# Substitutions in a minibinder against a DUF7352 protein

The target is a DUF7352 domain-containing protein from Pseudomonadota.

Target sequence: MTSTVWKATLQLRDVQDITVPEGAEMLTAREQHGQVCVWFKCDPLALKVKRRIALVGTGHPAPDDARYLGSAHLDGGHLILHVFERGAS

Starting binder sequence: QRENLFAFALARNGNGNDNVAFTEEQLRRFLERKGYLKAFIEHIISSARKLAEEGLSPYDILVELAKRSKPHKQAMREFAKENYGEDIAKKLQ

Predicted complex (target, then binder):
Amino acid sequence: MTSTVWKATLQLRDVQDITVPEGAEMLTAREQHGQVCVWFKCDPLALKVKRRIALVGTGHPAPDDARYLGSAHLDGGHLILHVFERGAS
Amino acid sequence: QRENLFAFALARNGNGNDNVAFTEEQLRRFLERKGYLKAFIEHIISSARKLAEEGLSPYDILVELAKRSKPHKQAMREFAKENYGEDIAKKLQ
């Protein structure tokens, strides 16, 4: 049984659920190729569960009881989105 | 009542589709209805406002915004498709 690193590409929504292997360890969130992505370490054979992700712009209210994963810089740095996982506190 | 300058500035500018006409409020309501996050909506509206002040037609505003990033292209194509049809939407790159 071997851990691996997978990527999920996020939609530009305030809150969304992503489907990941159970027990996945959220690593970081960054921009890649014009999209907001999150990387996580997981067992690819584990059953899939939903995790809740929030995107927040600078100056907007940040979610309470959420873990910061990273920030994505879009549109040449003119749009910065901060990525949080909710329910992980 | 008093509309954003987008609507007034839409008249017959540019070498494009004269049927493309929208207000700032129409674009904002569309993006909100589609569920785009607040920061992205504010960013798009701010960018559109600046382009209108620079004299771009409504059609040219959509064209320019669509070039900024993948999410910009998706949002502008969706707006154009719903309001002006697939042929207009396909022109946004």

All structures and effects on binding are computed estimates, presumably plausible but not measured.

## Step 1

The binder changes from R to K at position 68 and K to E at position 70. R68 forms a salt bridge with target D75, and K70 rests against target Q35. The pair is predicted to be neutral and is not kept. Both contacts persist, probably because lysine preserves the charge facing D75 and uncharged Q35 accepts either partner.

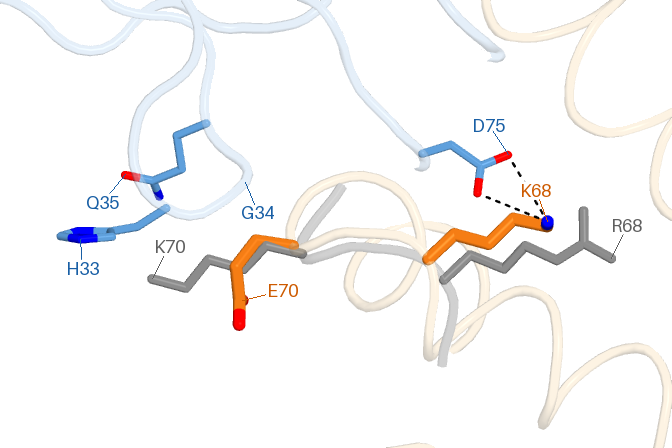
R to K at position 68 and K to E at position 70 (old side chains gray, new orange), with target Q35 and D75 (blue). These views use one predicted model apiece and draw its polar contacts as dashes; the text goes by what most predictions agree on, which may be fewer bonds.

## Step 2

The substitutions are G to D at position 35, which grazes target L12 and R13, and R to Y at position 68, which pairs with target D75. The result is computed to be unfavorable. Binder D35 gains a salt bridge to R13, while Y68 touches D75 without one. That exchange may be a poor trade, or the loop may need glycine's flexibility.

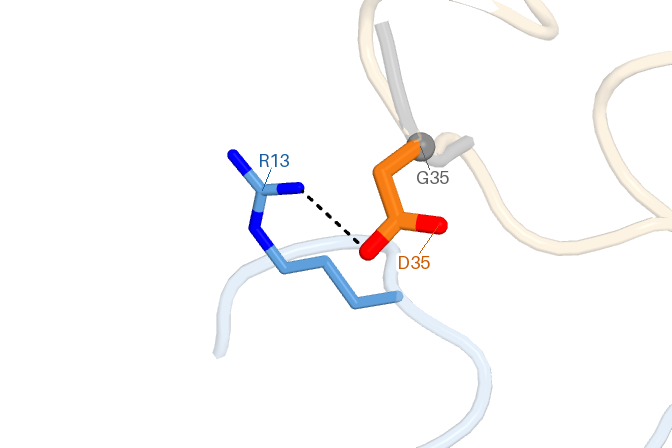
G to D at position 35, with target R13.

## Step 3

This step makes A to G at position 7, which has no stable target contact, and K to P at position 38, which holds target D14 by a salt bridge and a backbone hydrogen bond. The changes are predicted to be harmless but are not adopted. P38 loses both interactions, so the contacts do not explain the tolerance.

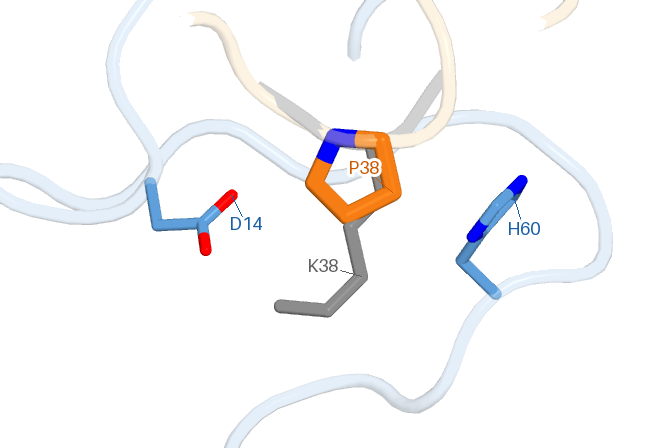
K to P at position 38, with target D14 and H60.

## Step 4

H to A at position 43 accompanies K to L at position 70. H43 hydrogen-bonds to target D75 and lies against H78 and L79, while K70 meets target Q35. The pair is predicted to be harmful. A43 scarcely reaches L79, and L70 makes no lasting contact. Losing histidine's polar and packing interactions is the likelier cause, though it is not isolated.

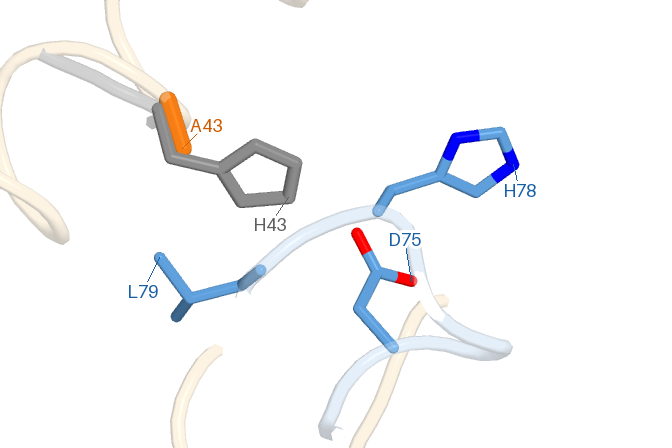
H to A at position 43, with target D75, H78 and L79.

## Step 5

The binder receives L to A at position 37 and R to K at position 68. L37, in a loop, shares a backbone hydrogen bond with target L12 and contacts L12, R13, D14, L55 and L81; R68 pairs with target D75. The variant is computed to be favorable and becomes the best design so far.

A37 keeps the backbone bond but packs only against R13 and D14, and K68 keeps the salt bridge. Since K68 brings no evident gain in step 1, alanine probably matters more, perhaps by letting the loop settle without crowding.

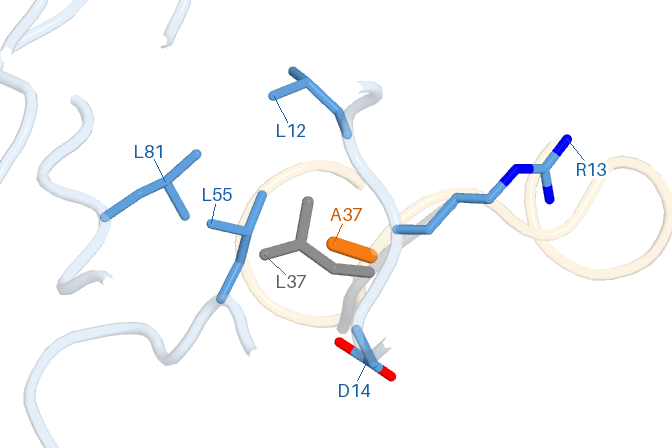
L to A at position 37, with target L12, R13, D14, L55 and L81.

## Step 6

The substitutions are K to R at position 34, whose backbone bonds to target R13, and A to L at position 37, which packs against target R13 and D14. They are computed to be unfavorable. R34 retains its bond, and L37 regains its wider contacts. Alongside step 5, this suggests that leucine fits poorly despite touching more of the target.

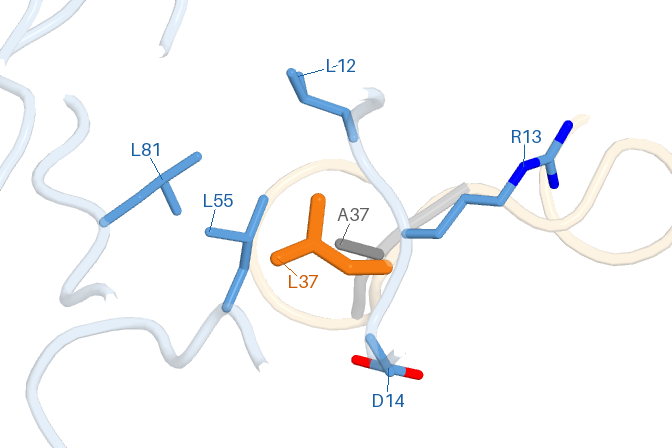
A to L at position 37, with target L12, R13, D14, L55 and L81.

## Step 7

K to R at position 34 is combined with F to Q at position 40. K34 bonds to target R13, and F40 sits against target L12 and L79. The combination is predicted to be very harmful, and the binder can no longer be placed reliably. Because R34 allows a bound structure in step 6, the likelier cause is polar glutamine facing the two leucines.

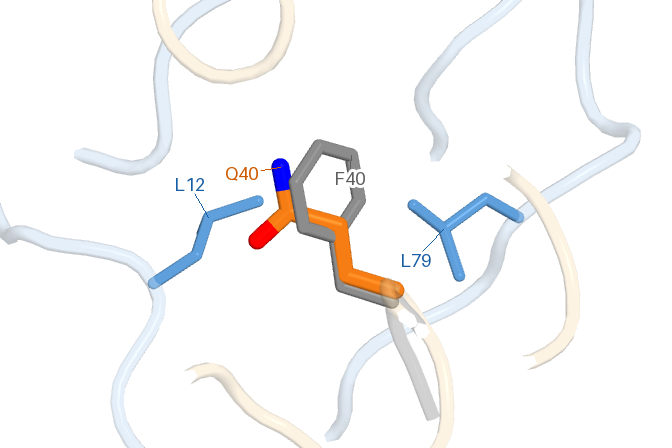
F to Q at position 40, with target L12 and L79.

## Step 8

This step makes Y to F at position 36, which brushes target L12, and P to L at position 71, which packs against it. The effect is computed to be unfavorable. F36 remains peripheral and L71 still meets L12, but binder K70 loses target Q35. Leucine may displace its neighbor, although the missing tyrosine hydroxyl could also matter.

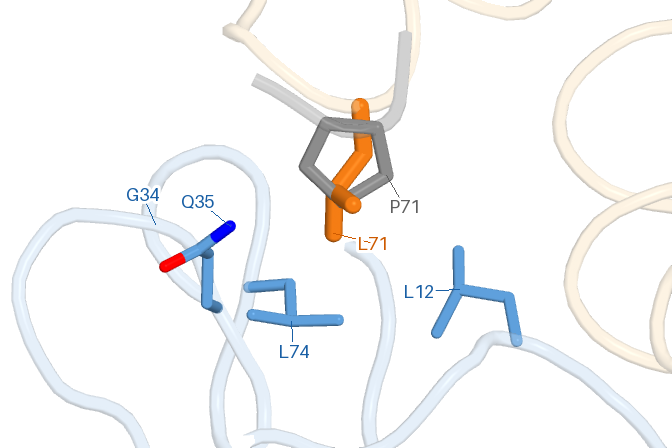
P to L at position 71, with target L12, G34, Q35 and L74.

## Step 9

A to G at position 37 accompanies K to E at position 70. A37 bonds to the backbone of target L12 and touches R13 and D14; K70 touches target Q35. The pair is computed to be neutral and is not carried forward. E70 only skims Q35, and G37 retains just the backbone bond, suggesting that this bond matters more than alanine's packing.

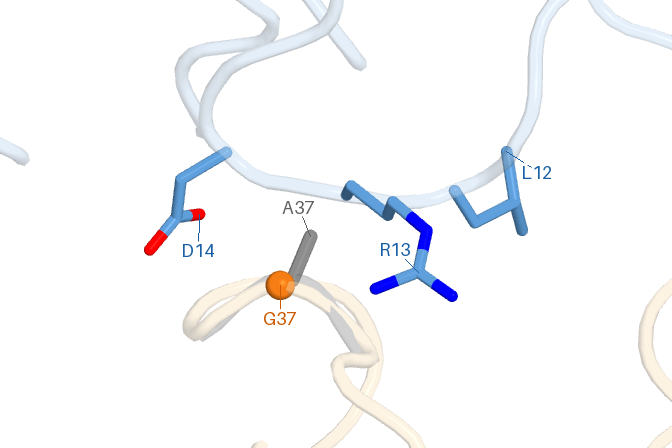
A to G at position 37, with target L12, R13 and D14.

## Step 10

The substitutions are G to S at position 35, F to M at position 40 and H to Y at position 43. The G35 backbone bonds to target R13, F40 contacts target L12 and L79, and H43 engages target D75, H78 and L79. The set is computed to be strongly unfavorable.

S35 loses its bond and binder A37 leaves target D14, while M40 and Y43 keep the same partners. A disturbed loop or poorer side-chain fit could be responsible.

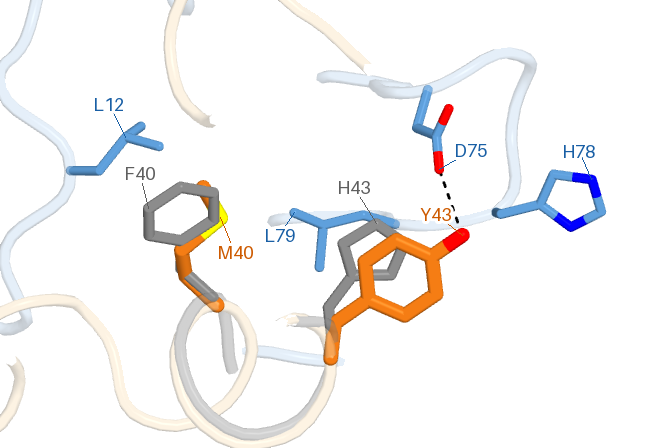
F to M at position 40 and H to Y at position 43, with target L12, D75, H78 and L79.

## Step 11

The binder receives F to L at position 40, which contacts target L12 and L79, and E to F at position 42, which hydrogen-bonds to target H60. This is predicted to be harmful. L40 no longer reaches L79, and F42 finds no stable partner. Leucine may be too short to span the hydrophobic patch, and the lost hydrogen bond may add to the cost.

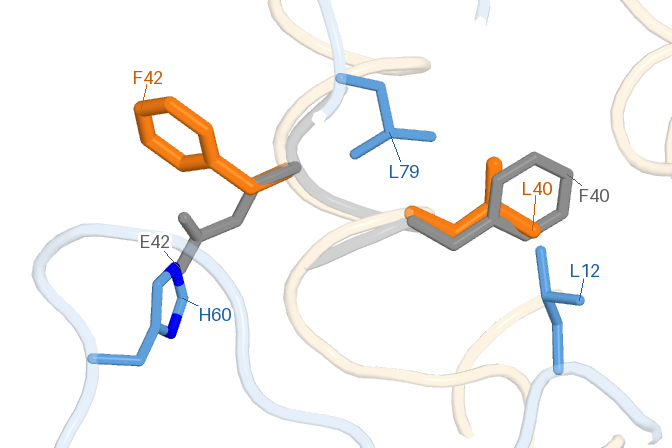
F to L at position 40 and E to F at position 42, with target L12, H60 and L79.

## Step 12

This step makes A to K at position 37, E to K at position 42 and P to E at position 71. A37 lies along target L12 to D14, E42 bonds to target H60, and P71 touches target L12. The changes are predicted to be very harmful, leaving no dependable bound structure. New charges near hydrophobic L12 are a plausible cause, but no single substitution can be blamed.

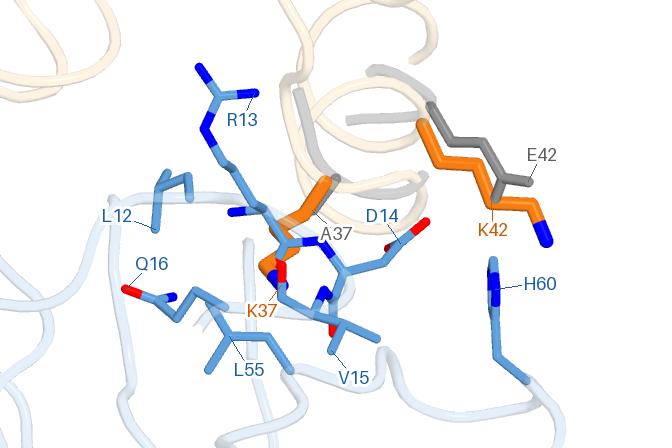
A to K at position 37 and E to K at position 42, overlaid on the earlier design's pose, with target L12, D14, L55 and H60.

## Step 13

F to K at position 40 is paired with K to V at position 70. F40 covers target L12 and L79, and K70 meets target Q35. The outcome is computed to be strongly unfavorable, and the binder's placement becomes uncertain. Position 70 tolerates change in steps 1 and 9, so a charge against the leucines is the more likely problem.

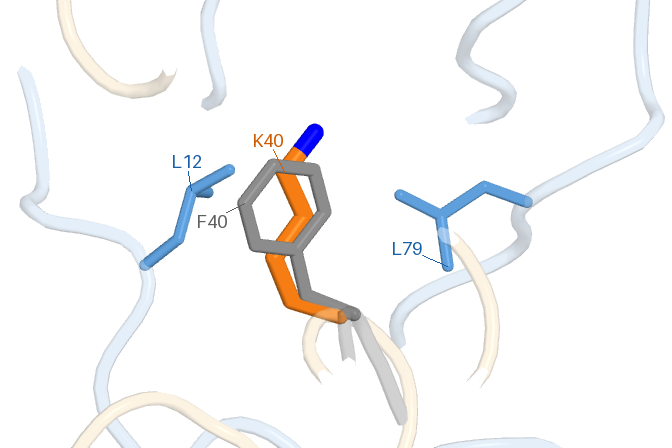
F to K at position 40, with target L12 and L79.

## Step 14

The substitutions are K to L at position 68, which forms a salt bridge with target D75, and P to V at position 71, which touches target L12. They are predicted to be helpful, and both enter the best design so far.

L68 touches D75 without the bridge. V71 keeps L12, adds target Q35 and forms a backbone hydrogen bond with target G34. Binder S69 and K70 also settle against G34, and binder Y36 against L12. Unlike proline, valine has a backbone NH to donate, which may explain the new bond. Leucine has one too but makes no such bond in step 8, so valine's compact shape may also count.

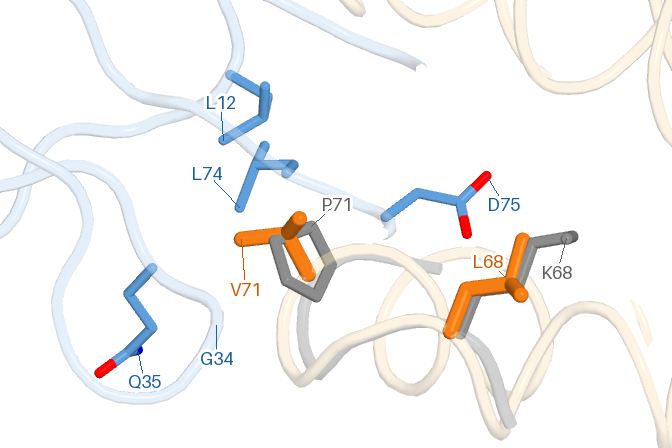
K to L at position 68 and P to V at position 71, with target L12, G34, Q35 and D75.

## Step 15

A to L at position 37 accompanies L to R at position 68. A37 lies along target L12 to D14, and L68 touches target D75. The pair is computed to be strongly unfavorable. R68 restores the salt bridge and L37 reaches target L55 and L81, but binder K38 loses its backbone bond to D14. As in step 6, leucine may keep the loop from seating well.

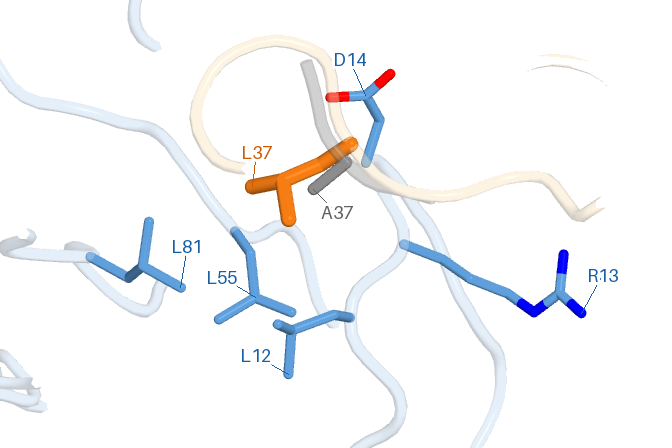
A to L at position 37, with target L12, R13, D14, L55 and L81.

## Step 16

The binder receives A to Y at position 37, F to Y at position 40 and H to M at position 43. A37 adjoins target L12 to D14, F40 contacts target L12 and L79, and H43 engages target D75, H78 and L79. The set is predicted to be very harmful, and no reliable complex emerges. Bulk in the loop, a hydroxyl among the leucines and loss of histidine's hydrogen bond could each contribute.

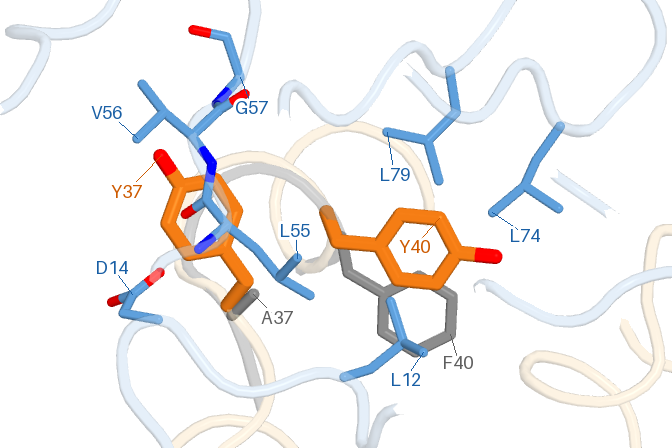
A to Y at position 37 and F to Y at position 40, overlaid on the earlier design's pose, with target L12, D14, L55 and L79.

## Step 17

This step makes A to N at position 37, L to K at position 68 and H to F at position 72. A37 adjoins target L12 to D14, L68 touches target D75, and H72 grazes target L79. The variant is computed to be favorable, and all three substitutions are kept.

N37 retains the backbone bond to L12 and adds hydrogen bonds to D14 and the backbone of target L55. K68 restores the salt bridge with D75, and F72 packs against that residue. Asparagine is close to leucine in size but can satisfy nearby polar groups, which may be why it suits this site. Its share of the gain is not isolated.

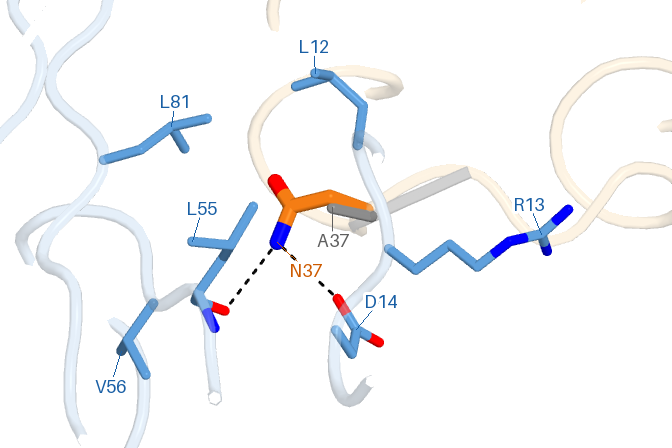
A to N at position 37, with target L12, R13, D14 and L55.

## Final design

The best design overall comes from step 17 and is computed to be far more favorable than the start, with a confidently predicted interface. It carries L to N at position 37, R to K at position 68, P to V at position 71 and H to F at position 72.

Final binder sequence: QRENLFAFALARNGNGNDNVAFTEEQLRRFLERKGYNKAFIEHIISSARKLAEEGLSPYDILVELAKKSKVFKQAMREFAKENYGEDIAKKLQ

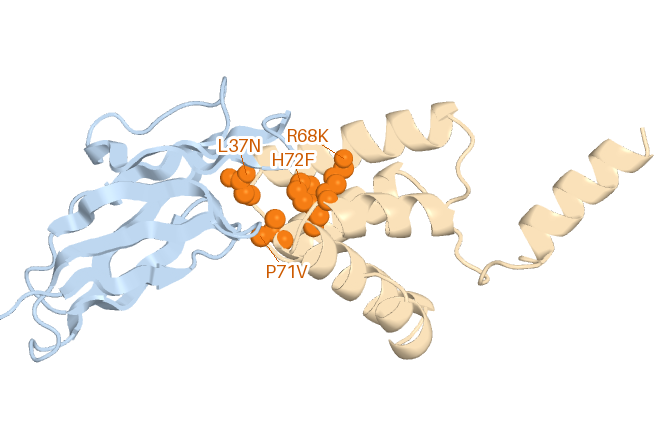
The final complex, with the target pale blue, the binder pale orange and side chains that differ from the start as orange spheres.

## What the target wants from a binder

The predictions favor phenylalanine at binder position 40 against target L12 and L79, with histidine at position 43 engaging target D75, H78 and L79. Every variant replacing either fares worse, though always alongside other substitutions. Polar or charged residues at position 40 are the clearest thing to avoid.

Binder positions 34, 37 and 38 hold target L12 to D14 through backbone hydrogen bonds. At position 37, the predictions favor a small residue or a hydrogen-bonding asparagine over leucine, lysine or tyrosine, and glycine appears worth keeping at position 35.

At binder position 71, they favor valine, which packs against target L12 and bonds to the backbone of target G34, whereas variants with leucine or glutamate fare worse. Binder K68 and F72 meet target D75, although the salt bridge appears dispensable, and position 70 tolerates a charge reversal. Overall, predicted binding benefits from an intact hydrophobic center surrounded by well-placed hydrogen bonds, and extra contact alone does not ensure a gain.